User: The target is a bacterial mRNA interferase toxin of the RelE/StbE family, from a type II toxin-antitoxin system: MWSVDYSAEALRTLARMDRAVAKRLRGKILALARNPLVPNNNVKKLAGIEGYRLRVGDWRIIYTLRHEVLTVVVVRVGHRREIYQ

The starting binder is this nanobody: QVQLVESGGGLVQAGGSLRLSCAASGFTSSIIYMAWFRRAPGKEREFVAAINAGRGTTVYTDSVKGRFTISRDHAKNTVSLQMNSLRPEDTAVYYCAAAGRYTWSTGDGFFPYWGQGTRVTVSA

This is the structural model for those sequences.
Amino acid sequence: MWSVDYSAEALRTLARMDRAVAKRLRGKILALARNPLVPNNNVKKLAGIEGYRLRVGDWRIIYTLRHEVLTVVVVRVGHRREIYQ
Amino acid sequence: QVQLVESGGGLVQAGGSLRLSCAASGFTSSIIYMAWFRRAPGKEREFVAAINAGRGTTVYTDSVKGRFTISRDHAKNTVSLQMNSLRPEDTAVYYCAAAGRYTWSTGDGFFPYWGQGTRVTVSA
């Protein structure tokens, strides 16, 4: 099971969003971290930058993997309409 | 399994300063995210500041940026909020919150653990 770490931006977004949505995203992030290397229909590798996108309903979670320390780093959390960041 | 207790609230004149503290007890070894929220009379609780003690990263809501400083004393399992240049609009009950590395809990939101709150009143 991989650890999860959050960037400042991701932490701010999760702390400020609707509580029920934050709980759902937290659960999906933890499920991802059980084995982030297993094929997952909700995950895509990002084009042109390092990282991955996990889809949860209308929400997108941008993350990277630090293999040497078995850590999923959540970089950004956003609504699908607000993907310009 | 984790208990948070806030302290340092009180009455202060506008322009003054206060320092809030939050002590964590119980099974605290997994806690690495700590935050402050506040609830003004008649309003919903709002985010103020958070810290990731593992990386030292801090984040603030816009209305307090440059005036408030969140910090953590890892050895004491405490988080503090230094509040400078206080305004009447900062009047609220301030709550400490915490989350572990894995952030799995039965609570709502991102932070499963909450304190009882400490009251801050800023007079004109």
């Amino acid at each position: 099971m991989w650890s999860v770490d959050y960037s400042a931006e991701a932490l701010r977004t999760l702390a400020r969003m609707d509580r029920a949505v934050a709980k759902r995203l937290r659960g999906k992030i933890l499920a991802l971290a059980r084995n982030p290397l297993v094929p997952n229909n909700n995950v895509k590798k990002l084009a042109g930058i390092e990282g991955y996108r996990l889809r949860v309903g209308d929400w997108r979670i941008i993350y990277t993997l630090r293999h040497e320390v078995l850590t999923v780093v959540v970089v950004r959390v956003g609504h699908r309409r607000e993907i310009y960041q | 399994q984790v208990q948070l207790v806030e302290s340092g609230g009180g009455l202060v004149q506008a322009g003054g300063s206060l320092r809030l503290s939050c002590a964590a007890s119980g099974f605290t070894s997994s806690i690495i995210y700590m935050a402050w929220f506040r609830r003004a009379p008649g309003k919903e609780r709002e985010f103020v500041a958070a810290i990731n003690a593992g990386r030292g990263t801090t984040v603030y809501t816009d209305s307090v940026k440059g005036r408030f400083t969140i910090s953590r004393d890892h050895a004491k399992n405490t988080v503090s909020l230094q509040m400078n240049s206080l305004r009447p609009e900062d009047t609220a009950v301030y709550y400490c919150a915490a989350a572990g590395r894995y952030t799995w809990s039965t609570g709502d939101g991102f932070f499963p653990y909450w304190g009882q709150g400490t009251r801050v009143t800023v007079s004109a």

Where does it sit?

Model: It covers a target strand carrying Ser3, Asp5 and Tyr6, and a helical surface where nonpolar Ala8, Leu11, Leu14 and Ala15 lie beside basic Arg12, Arg16, Arg19, Lys23 and Arg26. All structures and binding effects here are computed, with no experimental measurement behind them. Numbering runs sequentially along each chain, not by an antibody scheme.

User: Call the best design so far the reference. What happens when binder Thr57 goes to Ser?

Model: Predicted binding is about the same, so the start remains the reference. Thr57, in CDR2, rests against target Ala8, while serine, a methyl group smaller, makes no lasting contact. That packing seems to contribute little.

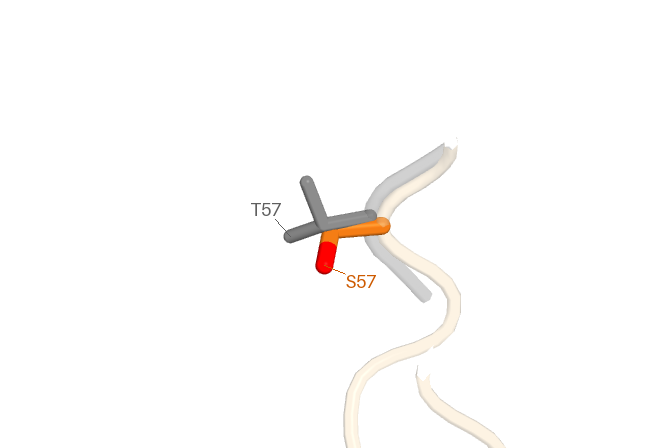
Thr57 to Ser, old side chain gray and new orange, with no target residue (blue in other close-ups) near enough to draw. Each close-up shows one of several predicted models, with close polar atoms joined by dashes; the text counts only contacts that most of the models share.

User: What about Tyr33 to Arg in CDR1?

Model: Predicted binding is weaker. Tyr33 hydrogen-bonds to target Asp5 and the backbone of Tyr6, and lies against Tyr6 and Leu11. The candidate cannot be placed reliably, so its contacts are unknown. Arginine could in principle pair with Asp5, but probably replaces the ring's packing poorly.

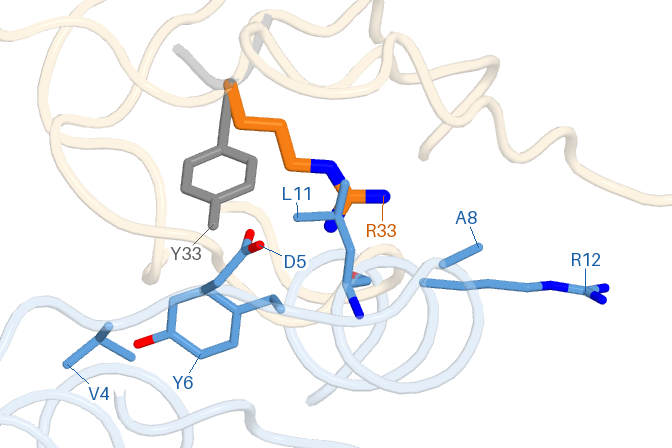
Tyr33 to Arg, overlaid on the reference pose near target Asp5, Tyr6 and Leu11.

User: And Thr103 to Asp together with Pro112 to Gln, both in CDR3?

Model: The modelled interface improves, and this candidate becomes the reference. Thr103 had a backbone hydrogen bond to target Arg26, whereas Asp103 only grazes Gly27 and Leu30. Pro112 hardly reached Arg26, but Gln112 lies against it and hydrogen-bonds to it. Elsewhere, binder Gly100 gains a backbone hydrogen bond to Arg26, and Tyr33 loses its bond to target Asp5. Fuller engagement of Arg26 may explain the gain, though neither mutation can be credited alone.

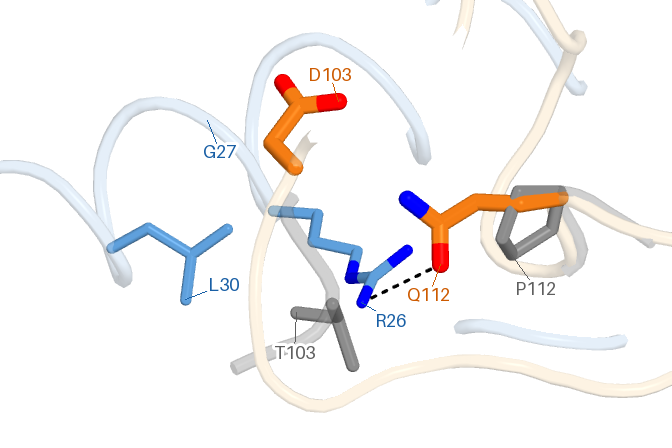
Thr103 to Asp and Pro112 to Gln, with target Arg26, Gly27 and Leu30.

User: How does Phe111 to Val fare?

Model: Predicted binding is much weaker. Phe111, in CDR3, covers target Ala15, and no dependable pose emerges with valine. Alanine's tiny side chain leaves a shallow patch on the helix, which a ring may reach better than a short, branched group.

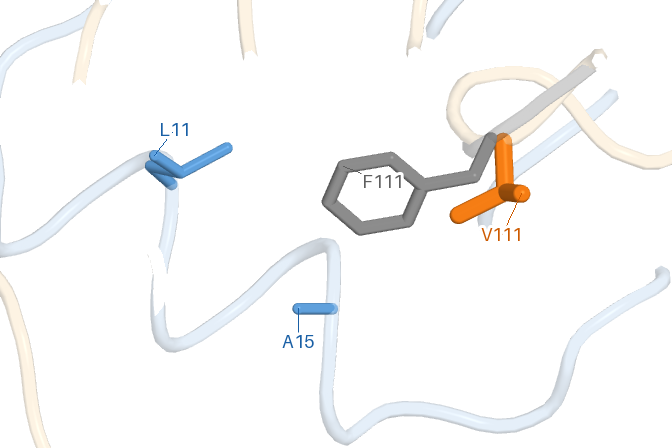
Phe111 to Val, overlaid on the reference pose beside target Leu11 and Ala15.

User: What does Gly109 to Val do in the same loop?

Model: The modelled interface deteriorates sharply. Gly109 makes a backbone-to-backbone hydrogen bond with target Arg19, and the candidate has no trustworthy placement. Valine might crowd that close approach or disfavor the loop's shape.

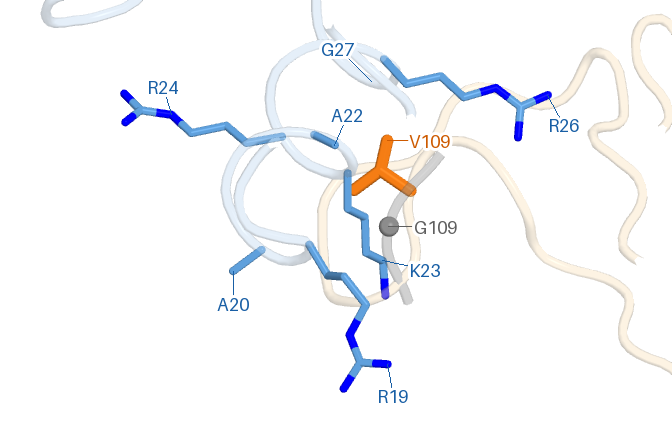
Gly109 to Val, overlaid on the reference pose near target Arg19, Ala22, Lys23 and Arg26.

User: And Phe111 to Thr?

Model: Predicted binding is far weaker, with no settled pose. Threonine is shaped like valine and adds a hydroxyl, so it is probably a poor substitute for the ring over nonpolar target Ala15.

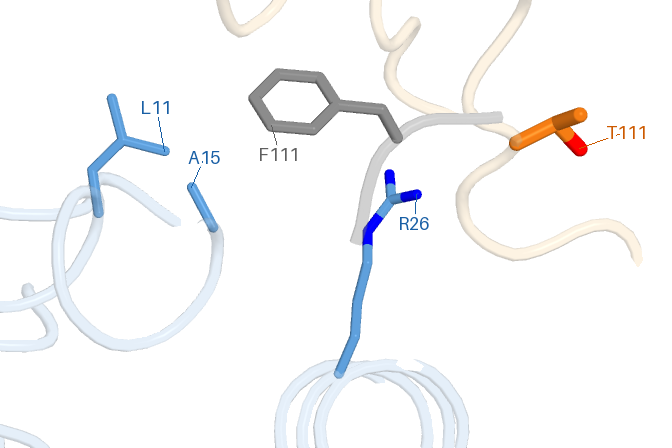
Phe111 to Thr, overlaid on the reference pose with target Leu11, Ala15 and Arg26.

User: What about its neighbor, Phe110 to Asp?

Model: This mutation makes predicted binding much weaker. Phe110 nestles among target Tyr6, Leu11, Leu14 and Arg26, with a backbone hydrogen bond to Arg26. The candidate's placement is uncertain, but aspartate would remove the aromatic surface and put a charge among leucines, which is likely costly even with an arginine nearby.

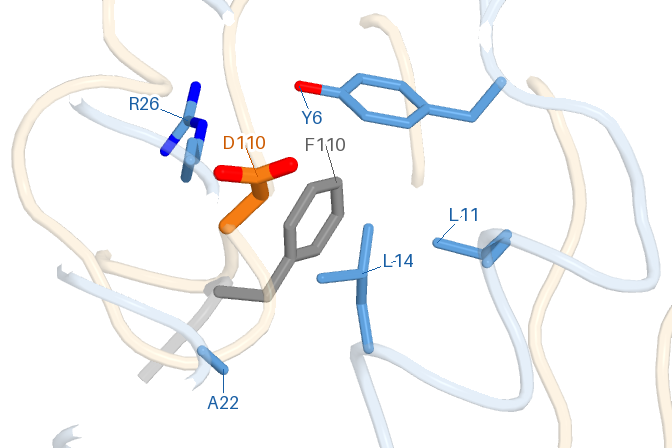
Phe110 to Asp, overlaid on the reference pose among target Tyr6, Leu11, Leu14 and Arg26.

User: How does Phe111 to Ile compare with the reference?

Model: The modelled interface deteriorates badly, leaving no reliable pose. Isoleucine is thoroughly hydrophobic, so greasiness alone apparently cannot replace phenylalanine against target Ala15. Shape or reach seems to matter too.

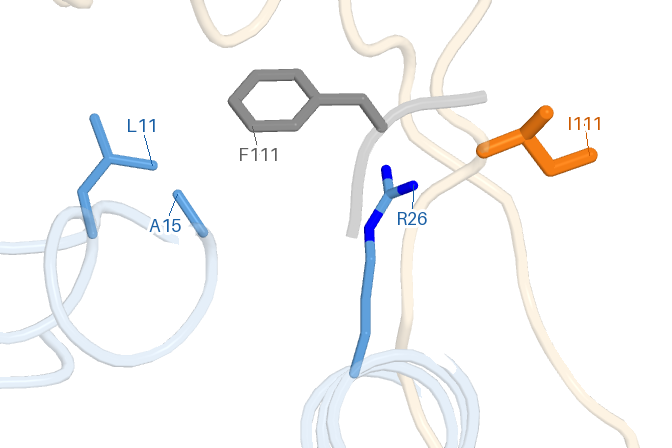
Phe111 to Ile, overlaid on the reference pose with target Leu11, Ala15 and Arg26.

User: What does Tyr33 to Arg do on the current reference?

Model: Here predicted binding is far weaker, and the pose is again unresolved. In this reference Tyr33 lacks the bond to target Asp5 but still bonds to the Tyr6 backbone and touches Tyr6 and Leu11. Its value therefore seems to extend beyond Asp5.

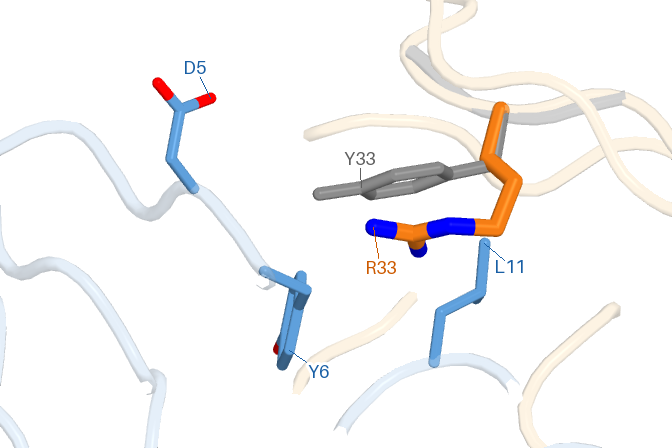
Tyr33 to Arg, overlaid on the reference pose beside target Asp5, Tyr6 and Leu11.

User: And Phe111 to Trp?

Model: Much weaker binding is predicted. The contact with target Ala15 cannot be followed, because the candidate has no convincing pose. Tryptophan is aromatic but bulkier, and since smaller residues also fare poorly, the space may fit phenylalanine closely.

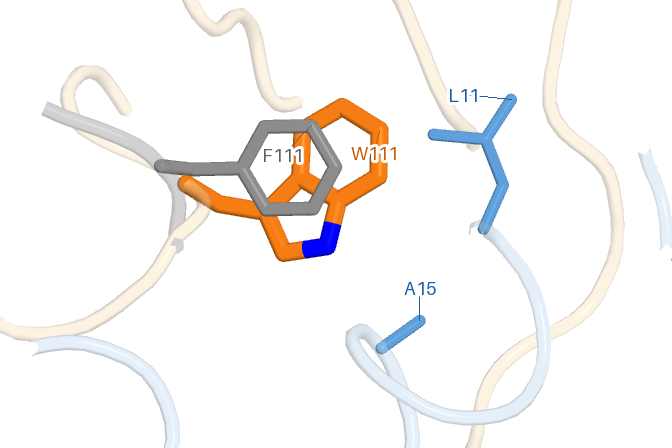
Phe111 to Trp, with target Leu11 and Ala15.

User: What happens with Trp104 to Asp in CDR3?

Model: Predicted binding is much stronger, making this the new reference. Neither residue holds a steady contact with the target. Elsewhere, binder Gly109 gains a backbone hydrogen bond to target Arg26, while framework Asp62 loses its salt bridge to target Arg12. These contacts do not explain so large a gain. A negative charge may suit the basic surface, or removing tryptophan may let the loop settle differently.

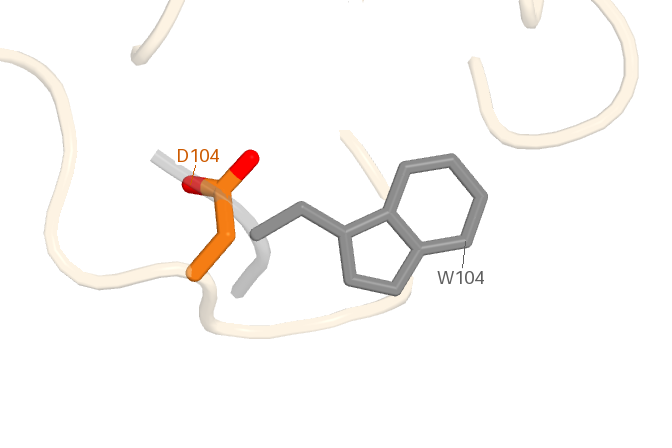
Trp104 to Asp, with no target residue close enough to draw.

User: How about Val59 to Phe with Phe111 to Glu?

Model: The modelled interface deteriorates severely, and the candidate cannot be positioned with confidence. Val59, in CDR2, sits against target Ala8 and Leu11, where a ring might be too large. Glutamate would bring charge to the patch at target Ala15. The sensitivity of position 111 could account for everything, so Phe59 cannot be judged separately.

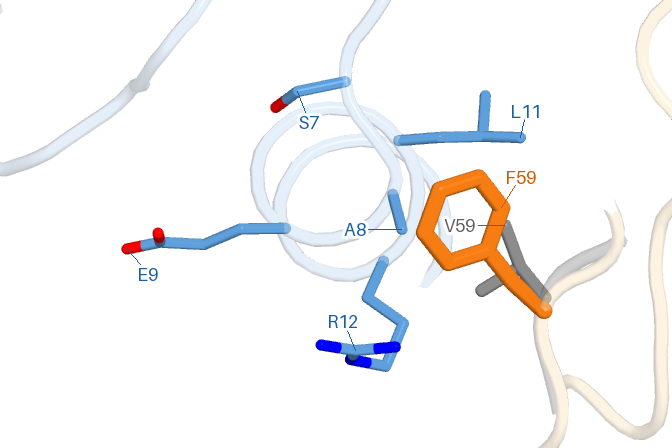
Val59 to Phe, overlaid on the reference pose near target Ala8, Leu11 and Arg12.

User: And Asp108 to Gln with Phe110 to Asp?

Model: Together they leave predicted binding far weaker, without a dependable pose. Asp108, in CDR3, holds target Arg19 through packing, a backbone hydrogen bond and a salt bridge, the last of which neutral glutamine cannot make. Asp110 again removes the ring from target Tyr6, Leu11 and Leu14. That mutation was very damaging alone, so the cost of Gln108 is unknown.

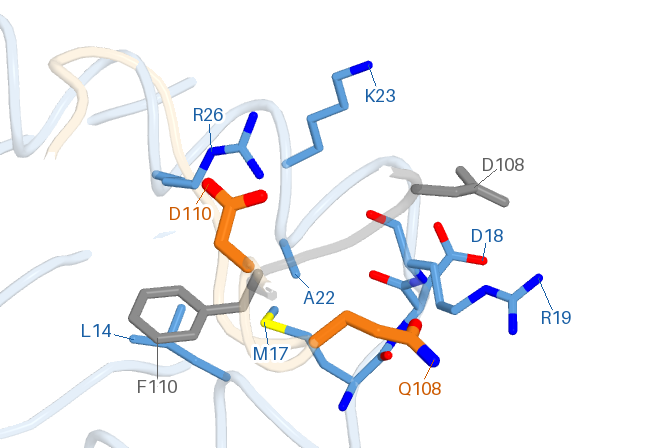
Asp108 to Gln and Phe110 to Asp, overlaid on the reference pose near target Leu14, Arg19 and Arg26.

User: What does Gly109 to Gln do?

Model: Predicted binding is essentially unchanged, and the reference keeps glycine. Gln109 preserves the backbone hydrogen bond to target Arg26 and also leans on Arg19. A side chain can therefore fit here. Valine's problem may have been branching near the backbone, although it was tried on a different reference.

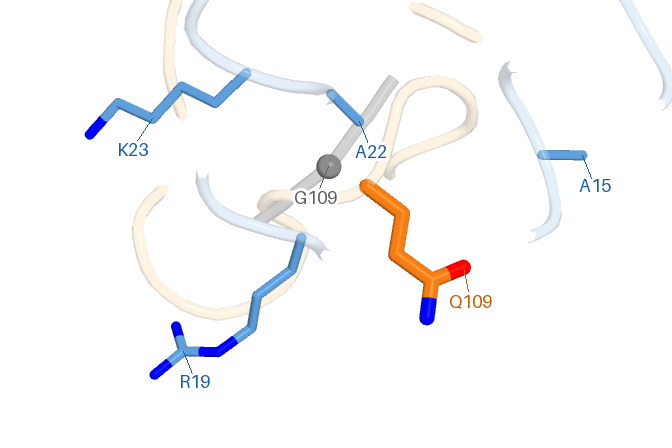
Gly109 to Gln, with target Ala15, Arg19, Ala22 and Lys23.

User: How does Phe110 to Tyr fare?

Model: The modelled interface improves, and Tyr110 joins the reference. The ring still meets target Tyr6, Leu14 and Arg26, and the backbone bond to Arg26 remains. It gains a hydrogen bond to Tyr6 and gives up contact with Leu11, which binder Phe111 now touches. Unlike aspartate, tyrosine adds a polar group while retaining aromatic packing, which plausibly explains the difference.

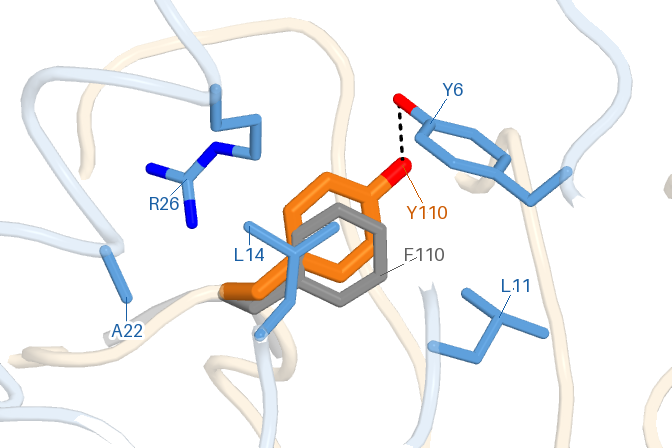
Phe110 to Tyr, among target Tyr6, Leu11, Leu14 and Arg26.

User: What about Arg55 to Gln with Phe111 to Leu?

Model: Predicted binding is much weaker, and no clear pose emerges. Arg55, in CDR2, forms a salt bridge with target Asp5 and lies along Ser3, Val69 and Thr71, though close to the like-charged Arg66. Glutamine would ease that repulsion but forfeit the bridge, while leucine removes the ring over target Leu11 and Ala15. Either mutation could contribute.

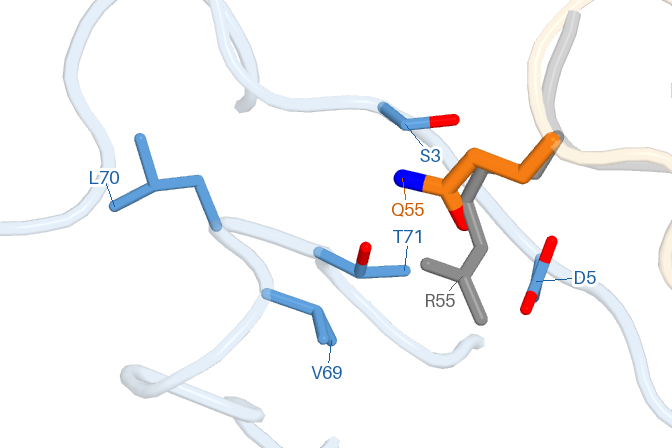
Arg55 to Gln, overlaid on the reference pose near target Ser3, Asp5, Val69 and Thr71.

User: And Gly109 to Ser?

Model: The modelled interface deteriorates greatly. Glycine's backbone hydrogen bonds to target Arg19 and Arg26 disappear, and serine rests on Ala15 instead. Binder Tyr33 also loses its contact with target Leu11. This suggests a shifted loop. Size alone is an unlikely cause, since the larger glutamine was tolerated, albeit before Tyr110 was present.

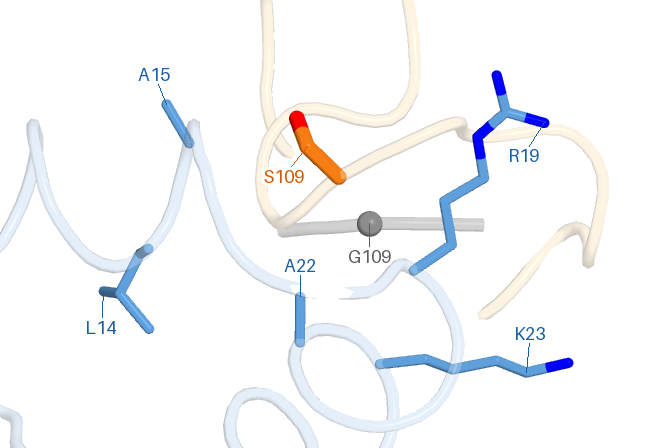
Gly109 to Ser, with target Leu14, Ala15, Arg19 and Ala22.

User: What happens with Arg101 to His plus Gly109 to Arg?

Model: This pair gives far weaker predicted binding and no reliable placement. Arg101, in CDR3, only brushes target Met1 and Leu30, whereas Gly109 bonds to Arg19 and Arg26. Arginine at 109 might disturb those bonds and be repelled by the basic surface, but its effect cannot be separated from the histidine's.

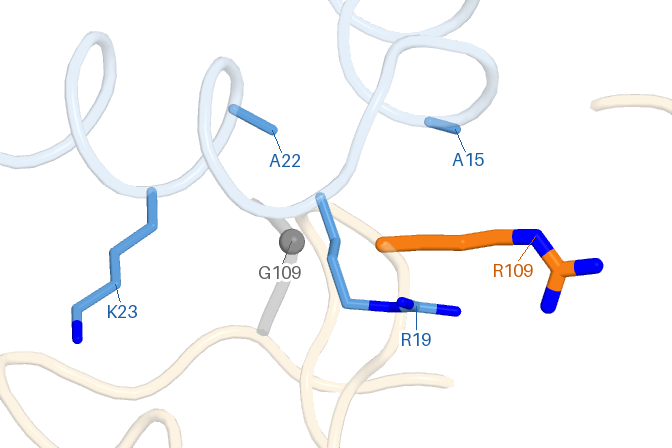
Gly109 to Arg, with target Ala15, Arg19, Ala22 and Lys23.

User: Which candidate ranks highest overall?

Model: The one carrying Thr103 to Asp, Trp104 to Asp, Phe110 to Tyr and Pro112 to Gln. Its interface is modelled confidently, and its predicted binding is much stronger than the start's.

Its sequence is: QVQLVESGGGLVQAGGSLRLSCAASGFTSSIIYMAWFRRAPGKEREFVAAINAGRGTTVYTDSVKGRFTISRDHAKNTVSLQMNSLRPEDTAVYYCAAAGRYDDSTGDGYFQYWGQGTRVTVSA

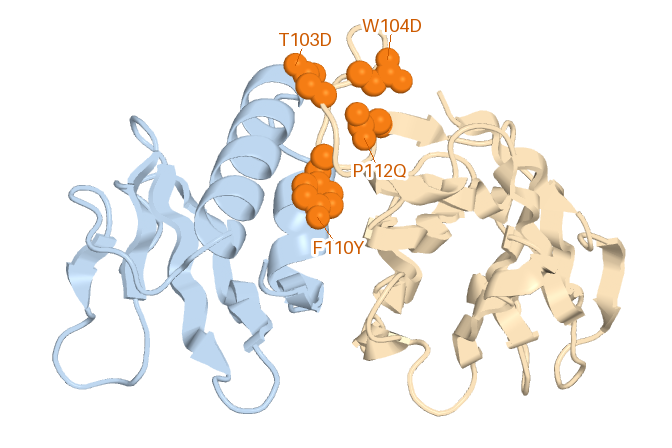
The final complex, target pale blue and binder pale orange, with side chains that differ from the start as orange spheres.

User: So what does this target want from a binder?

Model: The predictions favor aromatic side chains over the target's Tyr6, Leu11, Leu14 and Ala15. Tyrosine suits binder positions 33 and 110, where it combines packing with hydrogen bonding to target Tyr6. Position 111 prefers phenylalanine to every replacement tried alone.

Around that core, they favor acidic and polar CDR3 residues near the target's basic helical surface. In the final model, binder Asp103 pairs with target Lys23, Asp108 lies against Arg19, and Gln112 rests on Arg26, though their individual worth is not isolated. Aspartate is strongly preferred to tryptophan at 104 despite making no steady contact. Glycine at 109 keeps backbone bonds to target Arg19 and Arg26, and only glutamine matched it, on an earlier reference. Along the target strand, binder Asn52, Arg55 and Thr57 supply polar partners for Asp5.

The predictions argue against replacing the core rings with charged residues, changing the size or shape of Phe111, and putting valine, serine or possibly arginine at 109.